Client: Which surface of my target, a DUF4280 domain-containing protein, does this antibody Fv cover?

Target: MATYVVQGAKLKCTFGSQESTFQIPMDHKIYINNKPQGNMMDFKPMMNIMPFGLCSSLANPTVAAATAAASGVLQKMPCIPATVTPWFNVKMNVLLEMFPAMLDSSKTMCMWCGMISITNNGQ

Starting design: VH: EVQLVQSGAEVKKPGASVKVSCKASGYTFTDYYIHWVRQAPGQGLEWIGYIEPKDNMATYRRKFQGRVTMTADTSTSTVYMELSSLRSEDTAVYYCARSLIPDTANGFAYWGQGTLVTVSS VL: DVQVTQSPSSLSASVGDRVTITCRSSQSLVDFDGKNMLSWYLHKPGKAPQLLIYEASTRASGVPDRFSGSGSGTDFTLTISSLQPEDFATYYCQQDLDLPYTFGQGTKVEIK

The two are predicted to dock like this:
């Protein structure tokens, strides 16, 4: 069963070199296990979604340029999350500050084609 | 017939904890959420939080976070609410209530009879 | 928190009177399906609250036809078309759109 997601959850990106953390710097007034609960709008880069270490996506222009300069040998570059869409696959009937609650099955996308998912709900 | 039957009245000292039970019958226990709502003497109704019995996951209003714990026992179709570090302002009638529709949090269609918790020194 | 405010706080009425209670929300209560997530409850001392109306205008099972709800967005009304002796109680509106769920302060309907 899908579960709710809270501050301190772990995230992964399909092109990231490491997991990152999910943060909710301004809570939505609802808590699970002493941690603020997340909603679909908690997708902001460097606020809710922290860097995934190094990016290996060739859709990322800095990775593509570095790889081309290395004669086609993949060069990973620092991740700056490029998320521009809310989390999808959310709990539509439970609203936190007027937006649906996130689930551990929720996903979002980085502009460089990385799929971002939740590996630990933080609870 | 849907019924929610709560445990009896409690008298507690400040600093203690209380655990109120709510036994459900007449429906599929794991399909519906159970809310807790209280009413202090002379006051209106105050929502505390809810539990999803299917996965034993509780969601609390910030005011009660850290003092309230809700649990569900699917083998007995019973929900529990435990409130710790009691203060005199926690004196109230505590109600459990079932959501209206499966797998949603809204609508309090069926209510328990209420449990008076009195906190006095 | 979404605030809901009832008016009046109390009223006196006779059996047979039409009674109107209003509830105003600080934010729209329209959900993603276009439903207005506002419920009305009747509460008598020593009894559990009783759901009267949900989704602003839908009568709960077993609730007499004299109870009706109307309104949308931020403004809602409960109407009792012909007050009966058992209707003297306190009435609450409650928004169940956005957590935390919140209740109005109540409207006490007393016998004149």
């Amino acid at each position: 069963m899908a579960t709710y997601v809270v501050q301190g959850a772990k995230l992964k990106c399909t092109f990231g070199s490491q997991e990152s953390t999910f943060q909710i710097p301004m809570d939505h007034k609802i808590y699970i296990n002493n941690k603020p609960q997340g909603n679909m709008m908690d997708f902001k880069p460097m606020m809710n979604i922290m860097p995934f270490g190094l990016c290996s996506s060739l859709a990322n222009p800095t990775v593509a340029a570095a790889t081309a300069a290395a004669s086609g040998v993949l060069q990973k570059m620092p991740c700056i999350p490029a998320t521009v869409t809310p989390w999808f696959n959310v709990k539509m009937n439970v609203l936190l500050e007027m937006f649906p609650a996130m689930l551990d099955s929720s996903k979002t996308m980085c502009m460089w084609c990385g799929m971002i998912s939740i590996t630990n709900n933080g609870q | 017939e849907v019924q929610l039957v709560q445990s009896g009245a409690e008298v507690k000292k400040p600093g203690a904890s209380v655990k109120v039970s709510c036994k459900a019958s007449g429906y599929t226990f794991t399909d519906y959420y159970i809310h807790w709502v209280r009413q202090a003497p002379g006051q209106g109704l105050e929502w505390i939080g809810y539990i999803e019995p299917k996965d034993n996951m509780a969601t609390y209003r910030r005011k009660f976070q850290g003092r309230v714990t809700m649990t569900a026992d699917t083998s007995t179709s019973t929900v529990y609410m435990e409130l710790s570090s009691l203060r005199s302002e926690d004196t109230a009638v505590y109600y459990c209530a079932r959501s209206l529709i499966p797998d949603t949090a809204n609508g309090f269609a069926y209510w328990g009879q209420g449990t008076l918790v009195t906190v006095s020194s | 928190d979404v605030q809901v405010t009832q008016s009046p706080s109390s009223l006196s009425a006779s059996v047979g009177d039409r009674v109107t209670i209003t509830c105003r929300s600080s934010q729209s209560l329209v959900d993603f399906d276009g439903k207005n997530m506002l419920s009305w409850y009747l509460h008598k001392p020593g009894k559990a609250p009783q759901l009267l109306i949900y989704e602003a205008s839908t009568r709960a099972s077993g609730v007499p036809d004299r109870f009706s709800g109307s309104g949308s967005g931020t403004d809602f009304t409960l109407t009792i078309s012909s007050l009966q002796p058992e209707d003297f109680a306190t009435y609450y509106c409650q928004q169940d759109l956005d957590l935390p769920y919140t209740f109005g302060q109540g409207t006490k309907v007393e016998i004149k």

Consultant: Mainly two target stretches, D27 to N34 and K91 to M98, plus a patch around Y4. Numbering is sequential along each chain, not by an antibody scheme. All structures and outcomes here are computed, not measured.

Client: Heavy-chain E52 and M57 contact target Y4, heavy-chain T59 grazes target I32, and light-chain L99 rests against target I30 and L96. How does heavy-chain E52M+M57F+T59V with light-chain L99E alter the interaction?

Consultant: The predicted interaction is greatly diminished, with no reliable pose. A charge beside hydrophobic I30 and L96 may be costly, but this step isolates no substitution.

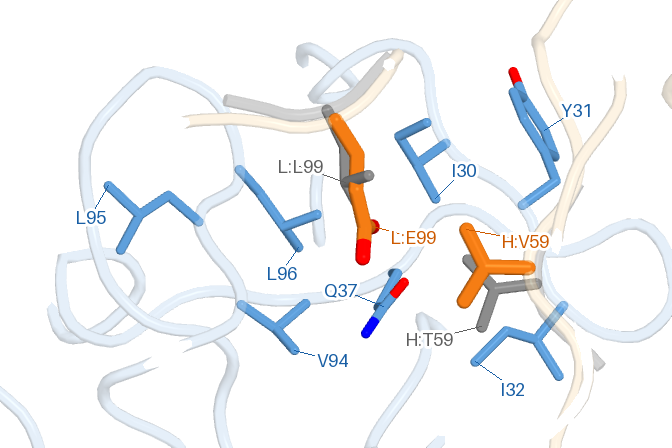
Light-chain L99E and heavy-chain T59V overlaid on the earlier pose near target I30, I32 and L96, with old side chains gray, new ones orange and target residues blue. Here and below, any dashes link polar atoms that lie close in one sampled model; the description keeps to bonds found in a majority of the models.

Client: Light-chain L97 lies against target L95 and M98. Would L97P be an upgrade?

Consultant: No, a large predicted downgrade, and the placement becomes uncertain. Proline may distort the loop while offering less hydrophobic surface.

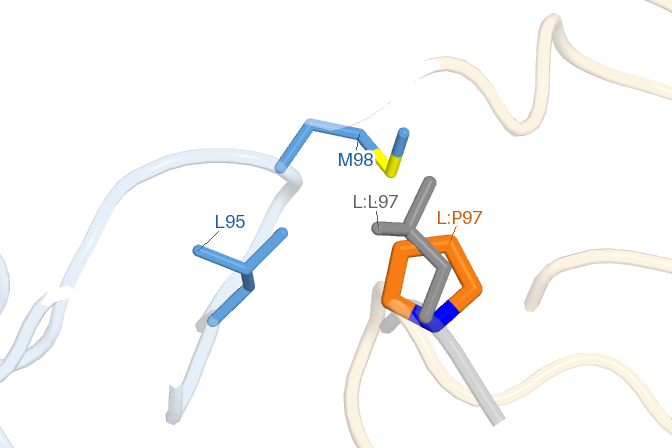
Light-chain L97P beside target L95 and M98.

Client: Light-chain F32 touches target M92. Can I order light-chain F32N+L97P without worrying about losing binding?

Consultant: No, predicted binding drops sharply, leaving no trustworthy contacts. L97P does that alone, so the effect of F32N is unknown.

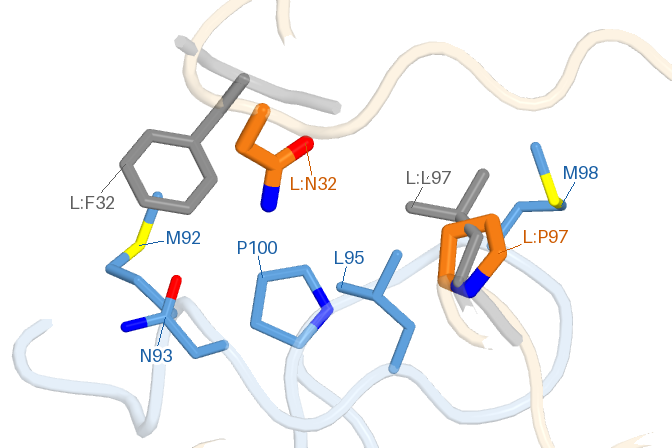
Light-chain F32N+L97P near target M92, L95 and M98.

Client: Heavy-chain D103 forms a salt bridge with target K91. Which direction does binding move with D103Q?

Consultant: Steeply downward in the prediction, with no settled pose. Neutral glutamine cannot keep the charge pair, which probably matters in this design.

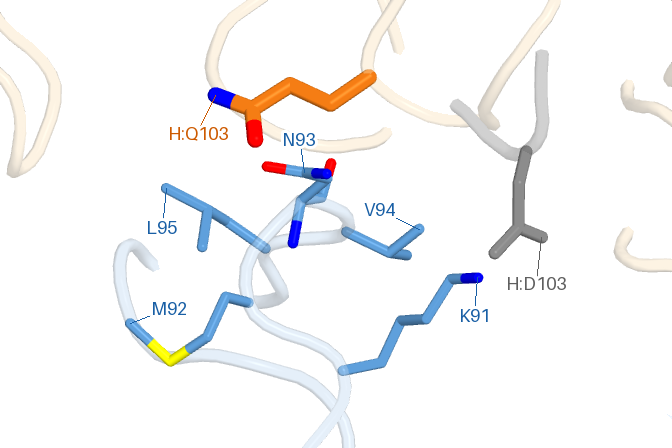
Heavy-chain D103Q overlaid on the earlier pose near target K91.

Client: Light-chain D98 touches target E97 and M98 and hydrogen-bonds to their backbone. How does D98E alter the interaction?

Consultant: It is predicted to be much diminished, and the geometry is unresolved. The extra methylene may push the carboxylate beyond a snug fit.

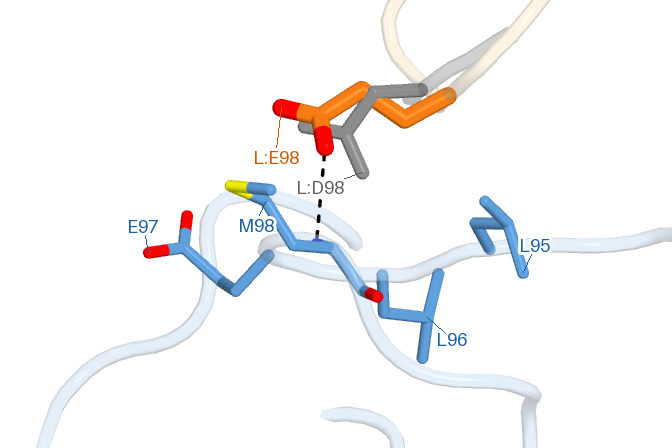
Light-chain D98E beside target E97 and M98.

Client: Suppose light-chain D98Y replaces that same backbone-binding aspartate. An upgrade?

Consultant: No, a major computed downgrade, without a dependable pose. Both replacements are larger than aspartate, which suggests limited room.

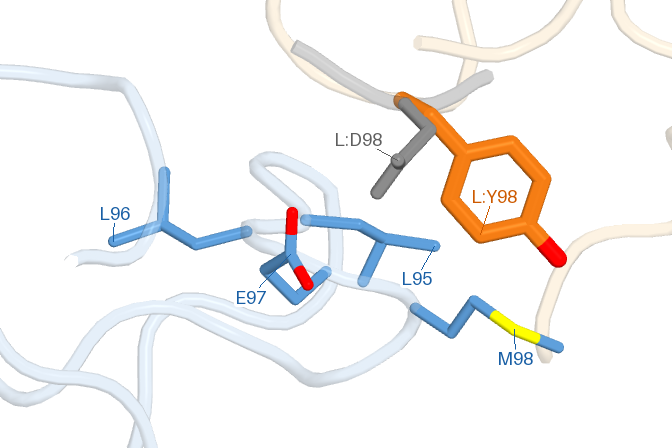
Light-chain D98Y beside target E97 and M98.

Client: Besides touching target I30 and L96, light-chain L99 pairs its backbone with target L95. Is L99S safe to order?

Consultant: No, binding is expected to drop. The pose is uncertain, but small, polar serine probably covers that hydrophobic patch poorly.

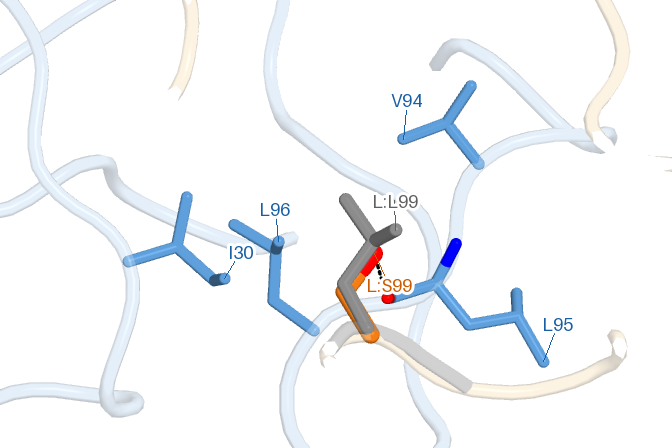
Light-chain L99S near target I30, L95 and L96.

Client: Light-chain L97F+L99V changes both leucines facing target I30, L95, L96 and M98. Which way does binding go?

Consultant: Far downward in the model, with no clear placement. Both remain hydrophobic, so shape may be the problem, though neither can be singled out.

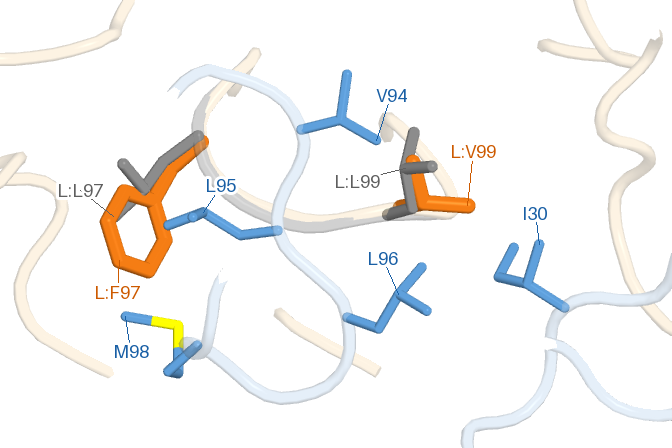
Light-chain L97F+L99V overlaid on the earlier pose near target I30, L95, L96 and M98.

Client: Heavy-chain T104 rests on target N93, and heavy-chain A105 skims target V94. How does T104D+A105P alter the interaction?

Consultant: The predicted interaction is enhanced, and this replaces the start as the working design. D104 hydrogen-bonds to N93, while P105 sits against V94 and may stiffen the loop. Either could be responsible. Elsewhere, heavy-chain T59 meets target I32, heavy-chain Y33 moves its hydrogen bond from target K91 to Y4, and heavy-chain Y50 and E52 lose theirs to Y4.

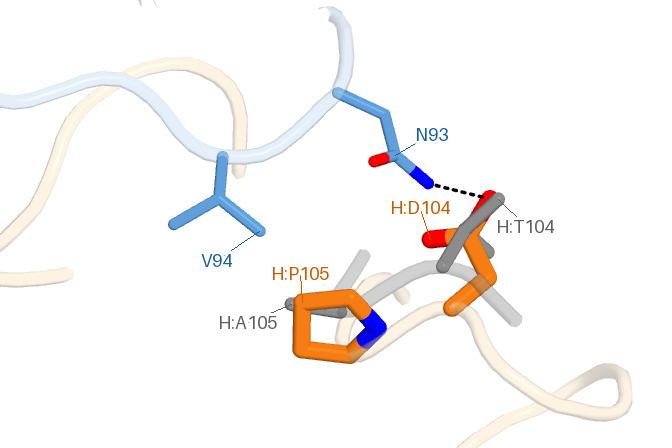
Heavy-chain T104D+A105P beside target N93 and V94.

Client: With Y33 and T59 placed that way, light-chain Q27 brushes target M98 and light-chain D98 holds the target backbone. Would heavy-chain Y33I+T59V with light-chain Q27W+D98A be an upgrade?

Consultant: Yes, a predicted upgrade, and all four join the working design. W27 lies against M98, and V59 keeps the I32 contact. I33 has no stable partner, and A98 only grazes target L95 and M98. Heavy-chain D103 loses its salt bridge, and heavy-chain R62 nears the like charge of target K29. Added hydrophobic contact may outweigh these costs, but the credit belongs to the set.

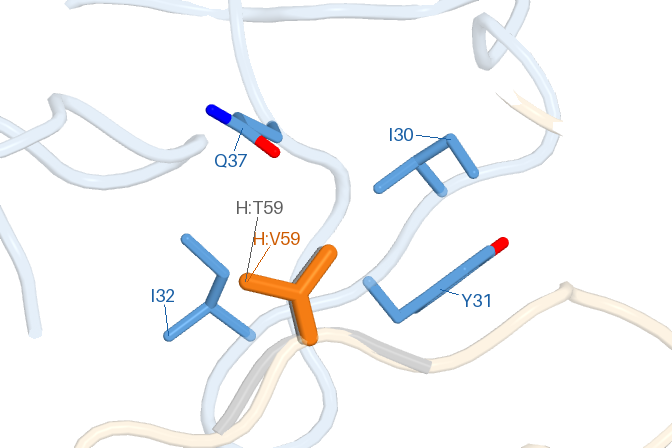
Heavy-chain T59V near target I30, Y31, I32 and Q37.

Client: Light-chain L99 still covers target I30 and L96. Can I order L99V without losing binding?

Consultant: No, predicted binding drops. Valine keeps the same partners, and heavy-chain Y50 regains its hydrogen bond to target Y4, so the contacts don't explain it. Perhaps the shorter side chain fills the space less well.

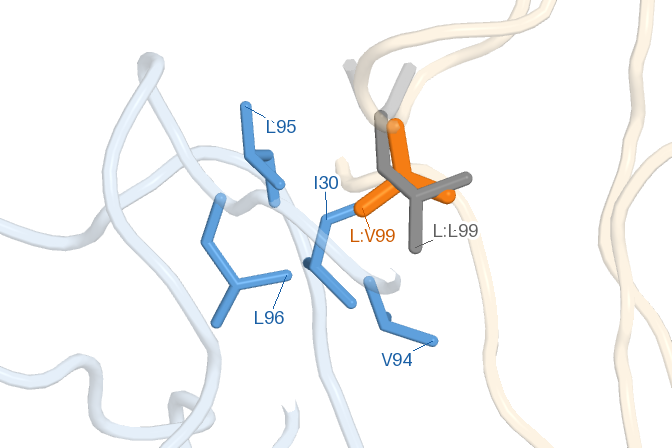
Light-chain L99V near target I30, L95 and L96.

Client: Light-chain P100 sits against target I30. Where does binding move with P100F?

Consultant: Sharply downward, by prediction, with no credible pose. Phenylalanine may crowd I30, or the loop may need proline's rigidity.

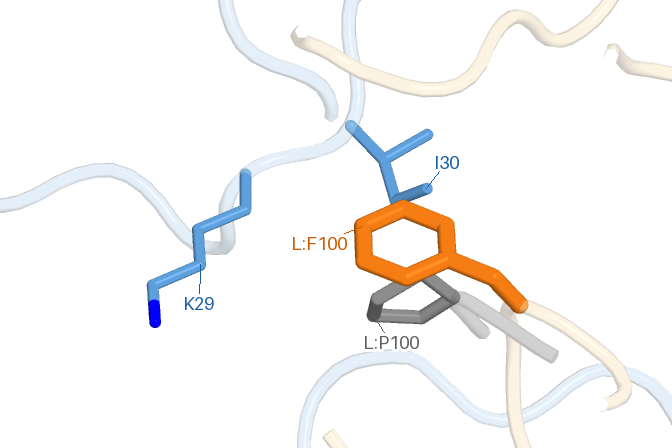
Light-chain P100F beside target K29 and I30.

Client: Heavy-chain E52 and N106 hardly reach target Y4 and N93, respectively, while light-chain L97 and L99 cover target L95, I30 and L96. What does heavy-chain E52W+N106S with light-chain L97S+L99V do to the interaction?

Consultant: The modelled interaction is greatly diminished, and its contacts are unclear. L99V is unfavorable alone, and trimming both leucines plausibly costs more, though the heavy-chain substitutions may contribute.

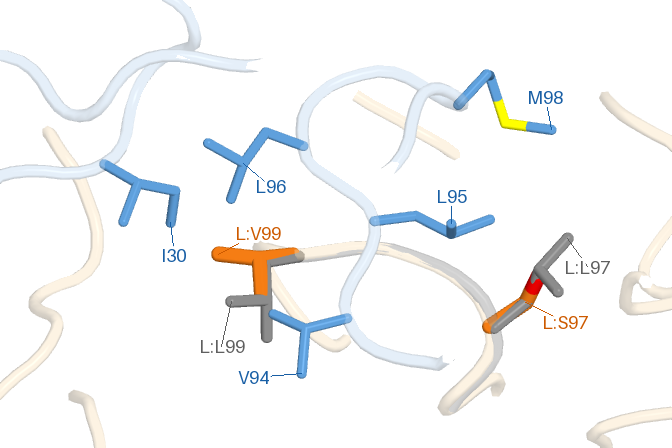
Light-chain L97S+L99V overlaid on the earlier pose near target I30, L95 and L96.

Client: Suppose heavy-chain N106, at the fringe of target N93, takes N106R alone. An upgrade?

Consultant: Yes, a computed upgrade, carried into the working design. Arginine lies against N93, probably because its longer side chain spans the gap. No new salt bridge appears.

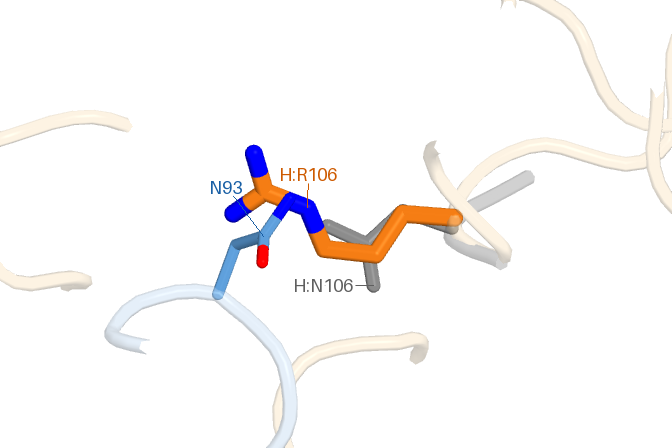
Heavy-chain N106R beside target N93.

Client: Can I safely order light-chain L99Y, replacing the leucine on target I30 and L96?

Consultant: No, binding is predicted to fall. Tyrosine keeps those contacts and adds target V94. The heavy chain gains contacts with target N33 but loses packing against I32, D27 and N34, so the larger ring may shift the whole fit.

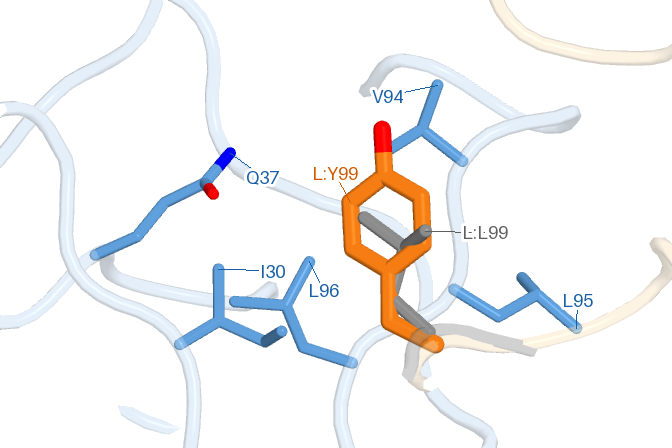
Light-chain L99Y near target I30, V94 and L96.

Client: Light-chain L97 touches target L95 and M98. Which direction does binding move with L97Y?

Consultant: Nowhere much; predicted binding stays about flat, and the working design keeps leucine. Tyrosine still meets L95, while light-chain V2 picks up M98. There seems to be room for a ring here.

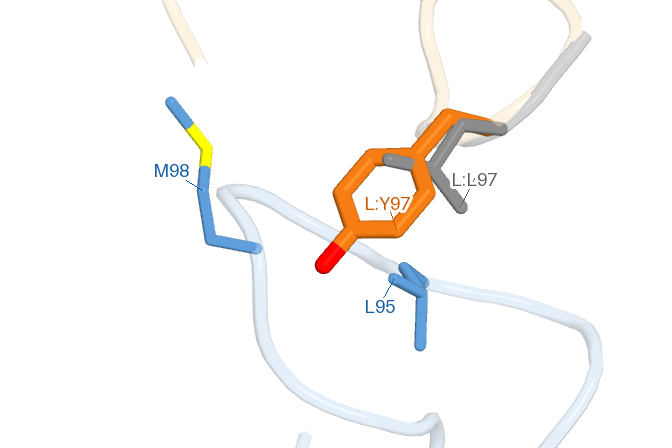
Light-chain L97Y beside target L95 and M98.

Client: Heavy-chain E52 skims target Y4, and heavy-chain R106 contacts N93. Light-chain W27 covers target M98, and light-chain L99 covers I30 and L96. How does heavy-chain E52W+R106T with light-chain W27D+L99Y alter the interaction?

Consultant: It is greatly diminished in the prediction. W52 and T106 lack steady partners, D27 scarcely reaches M98, and Y99 again adds target V94. Heavy-chain A58 gains hydrogen bonds to target N33 and light-chain A98 meets target L95, but heavy-chain V59 and P105 lose their packing and D104 its hydrogen bond. Several losses probably add up.

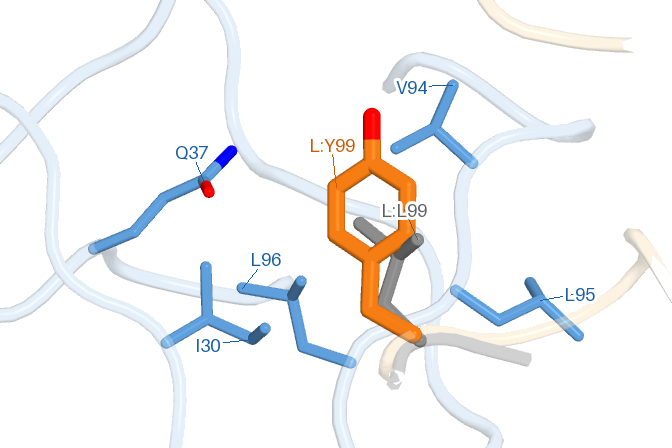
Light-chain L99Y near target I30, Q37, V94 and L96.

Client: Which design comes out best overall?

Consultant: The one with heavy-chain Y33I+T59V+T104D+A105P+N106R and light-chain Q27W+D98A. It is predicted to bind far better than the start, with a confidently modelled interface.

Its sequence: VH: EVQLVQSGAEVKKPGASVKVSCKASGYTFTDYIIHWVRQAPGQGLEWIGYIEPKDNMAVYRRKFQGRVTMTADTSTSTVYMELSSLRSEDTAVYYCARSLIPDDPRGFAYWGQGTLVTVSS VL: DVQVTQSPSSLSASVGDRVTITCRSSWSLVDFDGKNMLSWYLHKPGKAPQLLIYEASTRASGVPDRFSGSGSGTDFTLTISSLQPEDFATYYCQQDLALPYTFGQGTKVEIK

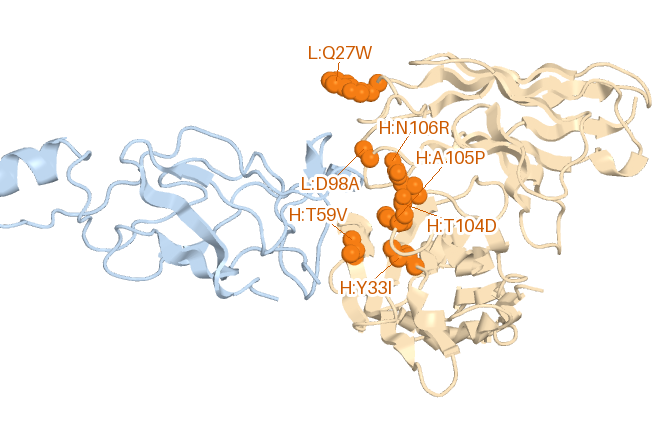
The final complex, with the target pale blue, the binder pale orange and side chains that differ from the start as orange spheres.

Client: What does this target want from a binder?

Consultant: The predictions favor well-fitted hydrophobic cover for target I30, L95, L96 and M98. On the light chain, that means leucine at 99, proline at 100, and leucine or tyrosine at 97. Tryptophan at 27 and alanine at 98 are supported only as part of a set.

On the heavy chain, they favor a long arginine at 106 against target N93, and the aspartate and proline pair at 104 and 105 facing N93 and V94. Heavy-chain framework residues W47, Y60, R62 and Q65, with light-chain D1, hold the target's D27 to N34 stretch through packing, hydrogen bonds and salt bridges, though no step varies them.

They disfavor light-chain proline at 97, glutamate or tyrosine at 98, serine, valine or tyrosine at 99, and phenylalanine at 100. They also favor keeping aspartate over glutamine at heavy-chain 103, although that comparison comes from the starting design, where its salt bridge is intact.